# Mutations in a helical minibinder against a Campylobacter acyl carrier protein

A tyrosine stood out on the target helix, the main aromatic side chain in a strip of isoleucine and valine bordered by polar and charged residues. The target was an acyl carrier protein from Campylobacter, possibly a single domain of it, and the binder was a 77-residue, three-helix minibinder. All structures and binding outcomes came from computational prediction, not measurement.

Target sequence: MDNNEFEKLLAKANLGKKEFSQISNTPYQTIMNWKRIDSVPDWTKPFLENHLKVKSYEQIKEIVFKIEKP

Starting binder sequence: RRRRRRRRRRRRRARRARLRRLIPKMIRLGRKLAPQNPEVLDLVYRAAQRLENADDDDDDEAIEIAEEILELLEELA

Predicted structure:
Amino acid sequence: MDNNEFEKLLAKANLGKKEFSQISNTPYQTIMNWKRIDSVPDWTKPFLENHLKVKSYEQIKEIVFKIEKP
Amino acid sequence: RRRRRRRRRRRRRARRARLRRLIPKMIRLGRKLAPQNPEVLDLVYRAAQRLENADDDDDDEAIEIAEEILELLEELA
Repeated sequence: MDNNEFEKLLAKANLGKKEFSQISNTPYQTIMNWKRIDSVPDWTKPFLENHLKVKSYEQIKEIVFKIEKP
Repeated sequence: RRRRRRRRRRRRRARRARLRRLIPKMIRLGRKLAPQNPEVLDLVYRAAQRLENADDDDDDEAIEIAEEILELLEELA
């Protein structure tokens, strides 16, 4: 996967590279090197897609919890 | 020459009609997602119950909530 596709996925997930470093336990310098070499590990795509789905599910839960409060 | 009361009643009916169209869409998408996401359908039914029972004065808020839930359900799909 190239770096342009990775950055599009980050933007879709509303994540910066520092945030991605934290949630994936990947050193920030490693992520910056992916840009330099224009090669990003393929695992990052399903990781970011799953992250987005988990966020959507949790937002639905929060909305439902709020409207159920007395 | 519109009366303020007649205009307010028209808007209220239009908002209620919109909400009543959004709720079945939520349920339909929740059922589609249920095989892979069984907890999602439960959340959708709970939301639908609350939104259907919302006070008429809260219909704008209920519409916004329904639209937000629909957008999030589409992201899950």

Each design was compared with its parent sequence, the best binder up to that point. All mutations were in the binder.

## 1. L73Q

L73Q replaced a helix 3 leucine that rested against target Ile60. Predicted binding was essentially unchanged. Glutamine only grazed Ile60, suggesting that this hydrophobic contact was dispensable on its own. The mutation was not kept.

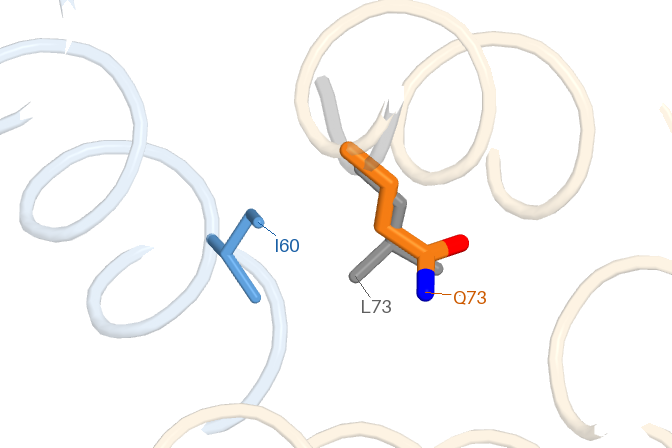
L73Q is shown beside target Ile60, with the old side chain gray, the new one orange and the target residue blue. Dashes in these pictures mark polar contacts in a single prediction; only those that persist from model to model count as bonds in the text.

## 2. L43I, I65Q, E75P

Binder Leu43 lay among target Tyr57, Ile60, Lys61 and Val64, binder Ile65 met target Ile67, and binder Glu75 skimmed target Lys12, Leu52, Lys53 and Ser56. With L43I, I65Q and E75P, predicted binding was greatly reduced, and the parent sequence stayed. The complex could not be modelled reliably. Proline or the β-branched isoleucine may have disturbed the helices, but neither was tested alone.

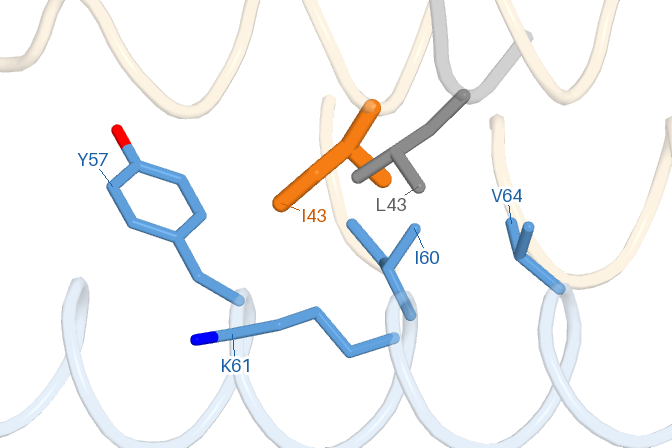
L43I is shown among target Tyr57, Ile60, Lys61 and Val64.

## 3. V40A

V40A shortened a helix 2 side chain that leaned on target Tyr57. Predicted binding remained about the same, and the parent sequence was retained. Alanine scarcely reached the ring, so valine's extra methyl groups apparently contributed little.

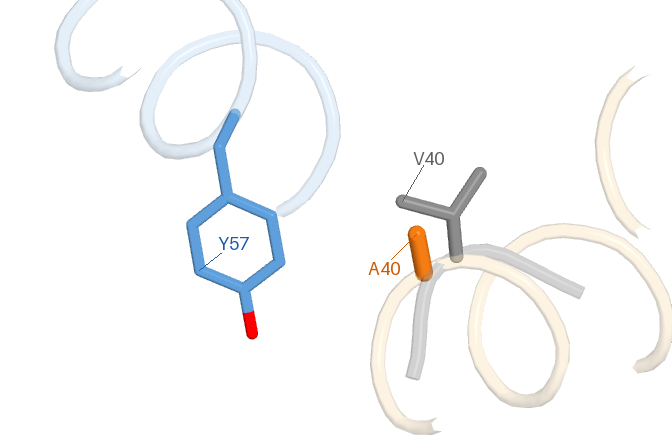
V40A is shown beside target Tyr57.

## 4. A14V

A14V enlarged a helix 1 residue with no stable target contact. This left predicted binding effectively unchanged and was not adopted. Valine made no lasting contact either, which probably explained the result.

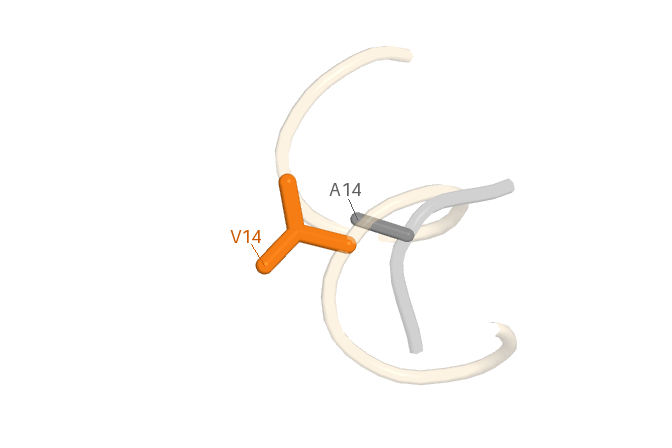
A14V is shown with no target residue near enough to draw.

## 5. I65S

I65S altered the binder isoleucine lying against target Ile67. Predicted binding was reduced, so isoleucine was kept. Serine still met Ile67, now joined by binder Leu51, while binder Arg46 lost its packing against target Val64. A small polar side chain probably covered this hydrophobic patch less well.

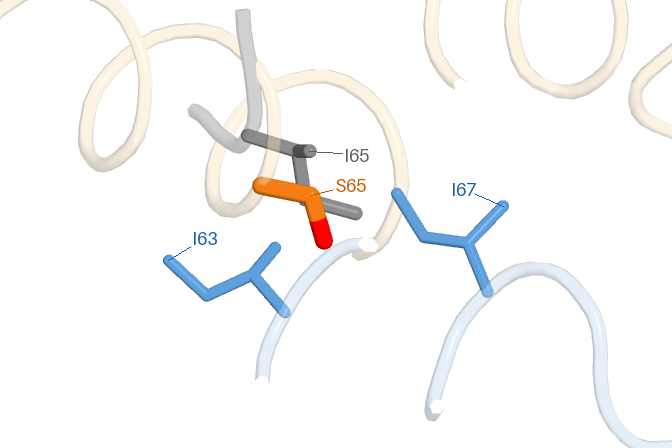
I65S is shown with target Ile63 and Ile67.

## 6. E39G, V40A, A77Q

E39G and V40A changed two residues packed against target Tyr57, and A77Q changed the terminal residue, which brushed target Lys53. Predicted binding improved, and this design became the parent sequence. Binder Gly39 hardly touched the tyrosine, but Ala40 packed against it, as Asn37 now did too; Gln77 remained marginal. Smaller side chains may have let the ring settle nearer the binder loop. Since V40A alone had been neutral, the gain presumably required at least one other mutation.

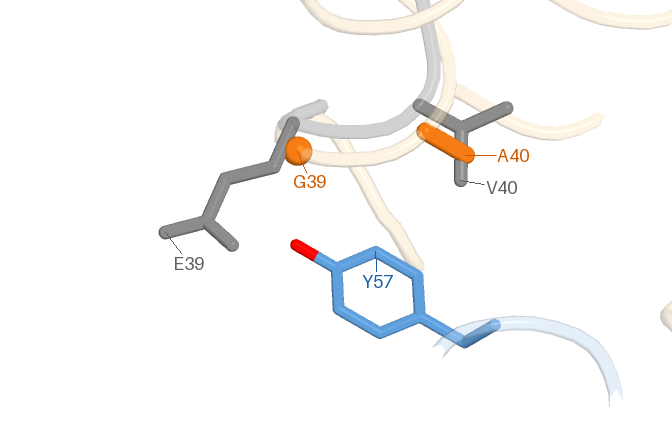
V40A and E39G are shown around target Tyr57.

## 7. R50G, E68Y, L76N

Binder Arg50 contacted target Ile67 and Glu68, the binder's own Glu68 met target Ile63, and binder Leu76 lay against target Lys53 and Tyr57. Together, R50G, E68Y and L76N sharply reduced predicted binding and were discarded. The new tyrosine kept the Ile63 contact, but glycine only grazed Ile67, which binder Leu51 now met, and asparagine lost Tyr57. Thinner packing at both ends of the site was a plausible cause.

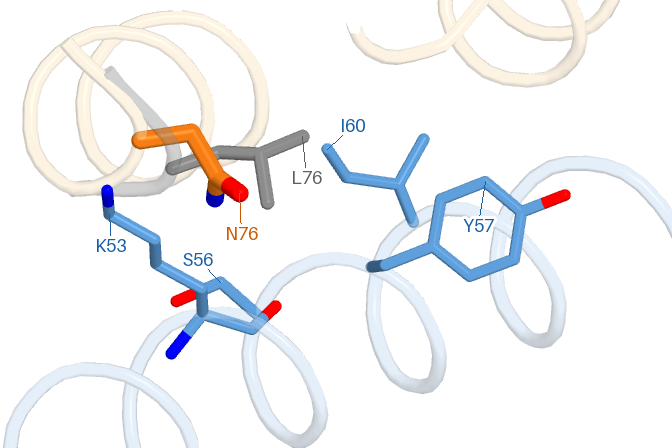
L76N is shown with target Lys53, Ser56, Tyr57 and Ile60.

## 8. E68W, L72T, L76A

E68W, L72T and L76A all fell on helix 3, where Glu68 met target Ile63, Leu72 covered target Ser56, Gln59 and Ile60, and Leu76 met target Lys53 and Tyr57. Predicted binding was greatly reduced, and the parent sequence stood. No dependable binding geometry emerged. Shortening two leucines may have removed too much hydrophobic surface, although the bulky tryptophan could also have interfered.

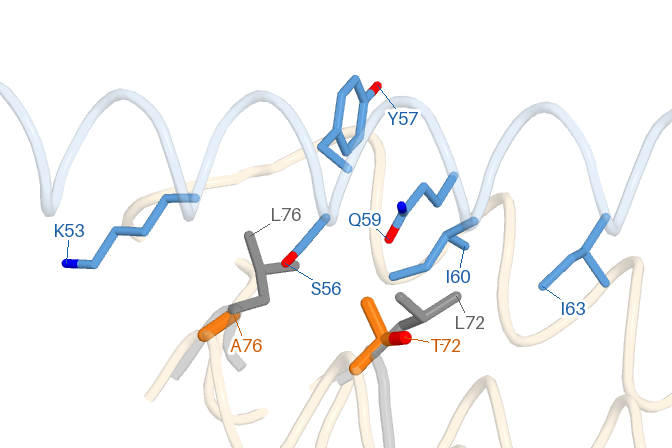
L72T and L76A are shown facing target Lys53, Ser56, Tyr57, Gln59, Ile60 and Ile63.

## 9. R50M, I65F, L76G

R50M and I65F replaced two residues touching target Ile67, the arginine also reaching target Glu68, while L76G removed the side chain against target Lys53 and Tyr57. A large reduction in predicted binding followed, and none was kept. The binder's placement became uncertain. Glycine may have sacrificed both packing and helix stability, but its share could not be separated.

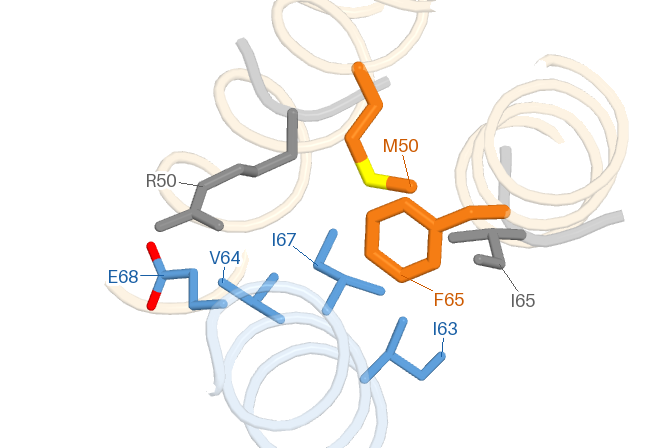
R50M and I65F are overlaid on the parent's pose near target Ile63, Val64, Ile67 and Glu68.

## 10. L43Y, A47P, E68D

Before L43Y, A47P and E68D, binder Leu43 sat between target Tyr57, Ile60, Lys61 and Val64, binder Ala47 lightly touched target Val64 and Ile67, and binder Glu68 met target Ile63. Predicted binding was strongly reduced, and the design was dropped. No credible complex formed in the model. Proline, lacking a backbone amide hydrogen, may have disrupted helix 2, and tyrosine may have crowded the leucine's niche.

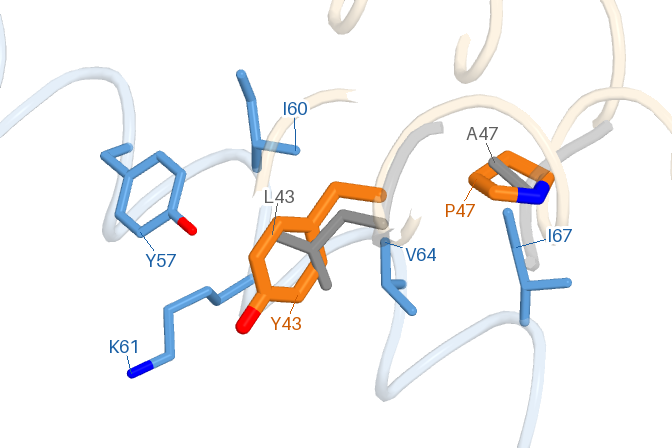
L43Y and A47P are shown with target Tyr57, Ile60, Lys61, Val64 and Ile67.

## 11. L43F, R46Q, L73D

L43F and L73D replaced two leucines that shared target Ile60, and R46Q replaced an arginine that lay along target Val64 and formed a salt bridge with target Glu68. The combination greatly reduced predicted binding and was set aside. New contacts could not be assigned with confidence. Possible causes included a carboxylate beside hydrophobic surface, the missing positive charge and an oversized ring at the centre.

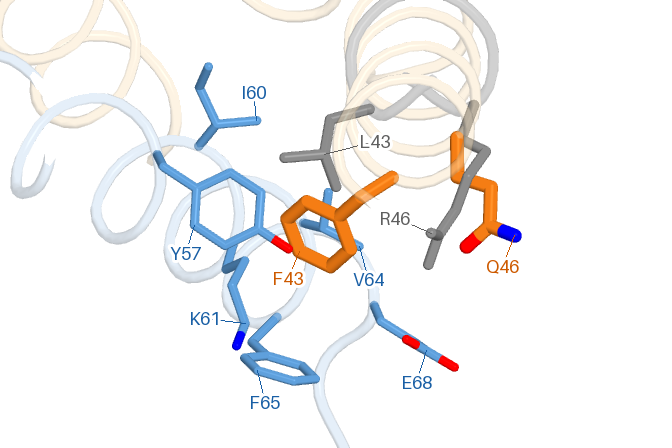
L43F and R46Q are shown with target residues including Tyr57, Ile60, Val64 and Glu68.

## 12. R4S, E68N, L76M

R4S changed a residue without stable target contact, E68N one against target Ile63, and L76M one against target Lys53 and Tyr57. Predicted binding was improved, and all three entered the parent sequence. Binder Met76 kept both partners and added target Ser56, whereas binder Asn68 only brushed Ile63 and Ser4 stayed uninvolved. Flexible methionine may have fitted the surface better, although no design isolated it.

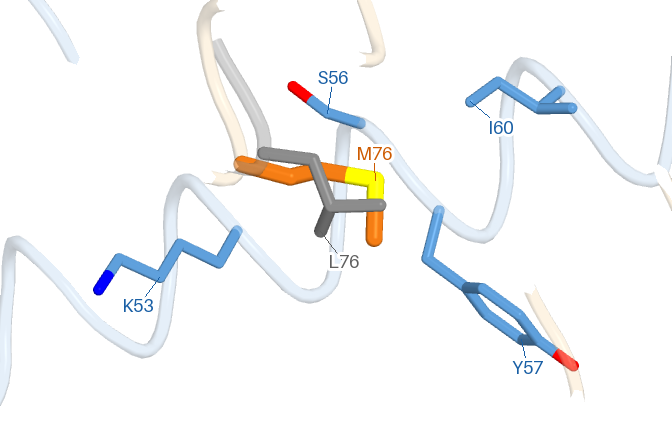
L76M is shown with target Lys53, Ser56, Tyr57 and Ile60.

## 13. E75N

E75N replaced a glutamate that, in this parent sequence, was hydrogen-bonded to target Ser56. The mutation improved predicted binding and was carried forward. Asparagine preserved the hydrogen bond and added packing against target Leu52. A shorter, neutral amide probably satisfied the serine while sitting more comfortably beside the leucine.

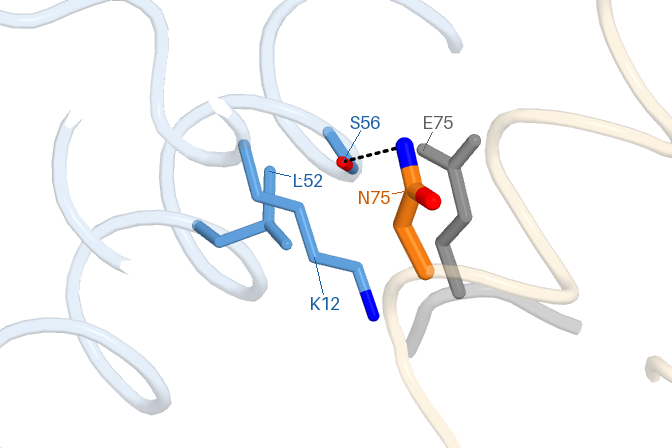
E75N is shown with target Lys12, Leu52 and Ser56.

## 14. A40Y

A40Y put an aromatic ring where alanine had rested against target Tyr57. Predicted binding was greatly reduced, and alanine stayed. The new tyrosine contacted target Tyr57 and Ile60 and hydrogen-bonded to the backbone of target Lys53 and Tyr57. However, binder Asn37 and Met76 both lost Tyr57, and binder Asn75 lost its hydrogen bond to target Ser56. The ring apparently made its contacts by displacing more useful ones.

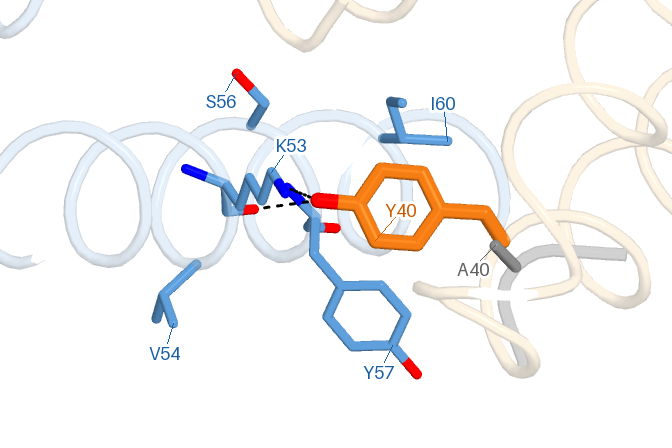
A40Y is shown among target Lys53, Val54, Ser56, Tyr57 and Ile60.

## 15. R46A, R50E, L73P

Binder Arg46 touched target Val64 and paired with target Glu68, while binder Arg50 lay against target Ile67 and Glu68, hydrogen-bonding to the latter's backbone. R46A and R50E replaced these, and L73P replaced a leucine on target Ile60. Predicted binding was severely reduced, leaving the parent sequence in place. The binder had no well-defined position, perhaps through repulsion from target Glu68, distortion of helix 3 by proline, or both.

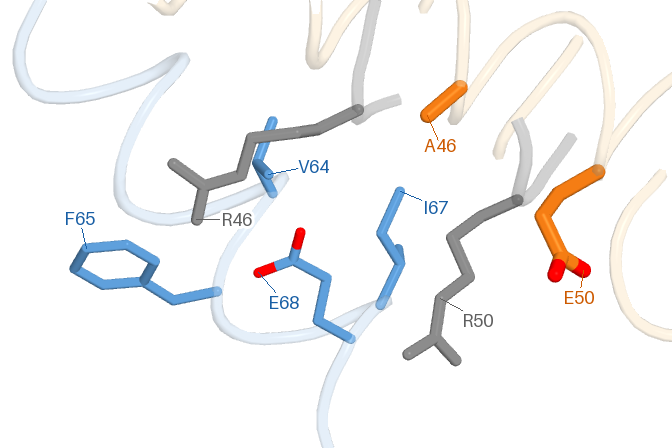
R50E and R46A are overlaid on the parent's pose near target Val64, Phe65, Ile67 and Glu68.

## 16. A34G, N37H, D59L

N37H altered the loop residue against target Tyr57, while A34G and D59L altered residues without persistent target contacts. Predicted binding was practically unchanged, and none was retained. Histidine still met the tyrosine and the other two remained uninvolved, suggesting that this loop contact did not strictly require asparagine.

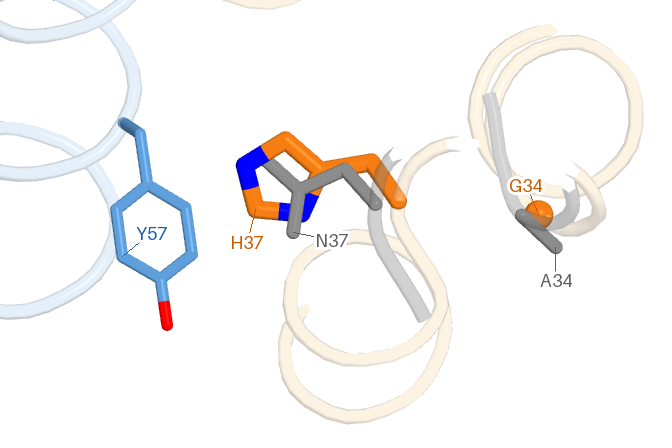
N37H and A34G are shown with target Tyr57.

## 17. G39L

G39L added a side chain where glycine had scarcely touched target Tyr57. Predicted binding stayed about level, so glycine remained. Leucine did pack against the ring, but the added contact brought no evident benefit. Its tolerance also suggested that small size was not essential at binder position 39.

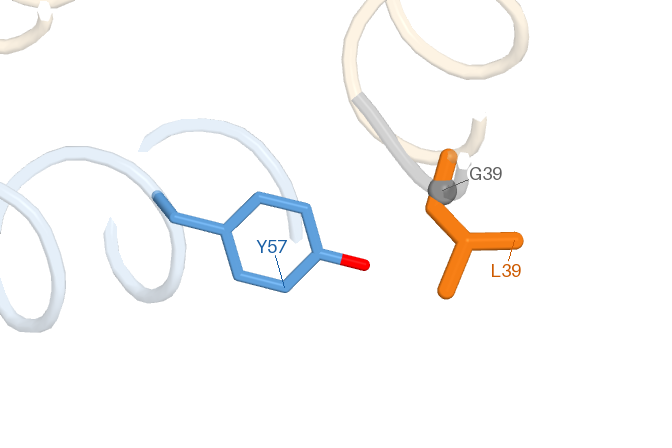
G39L is shown beside target Tyr57.

## 18. G39V, N68L, N75W

G39V and N68L replaced residues that grazed target Tyr57 and Ile63, respectively, and N75W replaced the asparagine engaging target Leu52 and Ser56. Predicted binding was reduced, and the design was not kept. Valine and leucine packed more fully against their partners, and tryptophan met target Lys12 and Leu52. However, the Ser56 hydrogen bond disappeared and binder Met76 lost target Lys53, which may have outweighed the added packing.

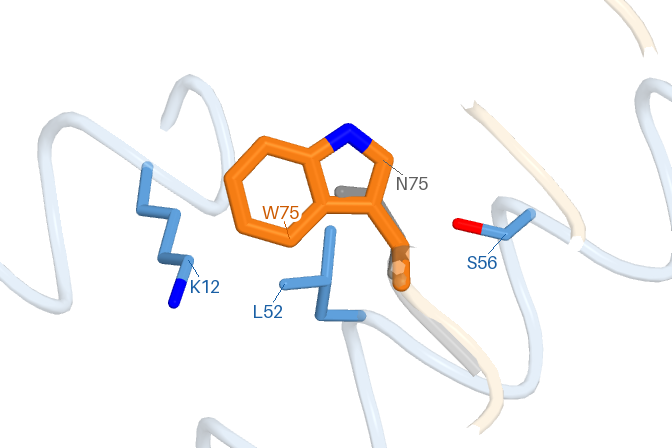
N75W is shown with target Lys12, Leu52 and Ser56.

## 19. A47F, R50E, L73F

A47F replaced an alanine just reaching target Val64 and Ile67, R50E the arginine engaging target Ile67 and Glu68, and L73F a leucine on target Ile60. Predicted binding was again greatly reduced, and the parent sequence was retained. No trustworthy arrangement of the chains emerged. Two rings may have overfilled the interface, and glutamate may have repelled target Glu68.

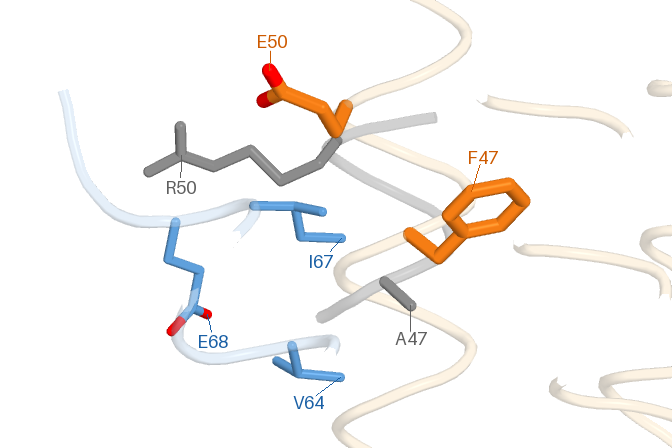
R50E and A47F are overlaid on the parent's pose near target Val64, Ile67 and Glu68.

## Final design and target preferences

Design 13 was the best overall, carrying R4S, E39G, V40A, E68N, E75N, L76M and A77Q. Its predicted binding was greatly improved over the start, and its interface was modelled with confidence.

Final binder sequence: RRRSRRRRRRRRRARRARLRRLIPKMIRLGRKLAPQNPGALDLVYRAAQRLENADDDDDDEAIEIAENILELLENMQ

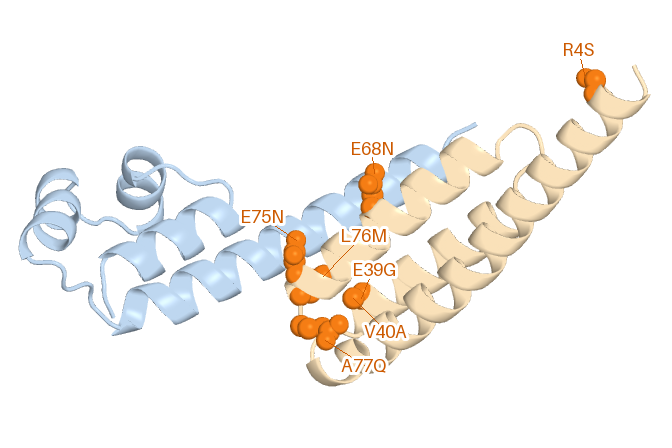
The final complex is shown with the target pale blue, the binder pale orange and side chains differing from the start as orange spheres.

The predictions favored two binder helices laying aliphatic side chains along the target's hydrophobic strip. Binder Leu43, Ile69, Leu72 and Leu73 covered target Tyr57, Ile60, Ile63 and Val64, although position 73 tolerated glutamine. At binder position 65, isoleucine was preferred to serine. Around target Tyr57, the favored binder had a small residue at 40, asparagine or histidine at 37 and methionine at 76, while 39 accepted glycine or leucine.

Polar contacts flanked this core. At one end, binder Asn75 bonded to target Ser56 and touched target Leu52, the only gain traced to a single mutation. At the other, binder Arg46 and Arg50 engaged target Glu68.

The predictions disfavored tyrosine at binder position 40, despite its new contacts. Evidence from combined mutations, and therefore less certain, also argued against helical prolines, aromatic residues at 43, 47 or 75, shorter side chains at 72 or 76, acidic residues at 50 or 73, and removal of the two interface arginines.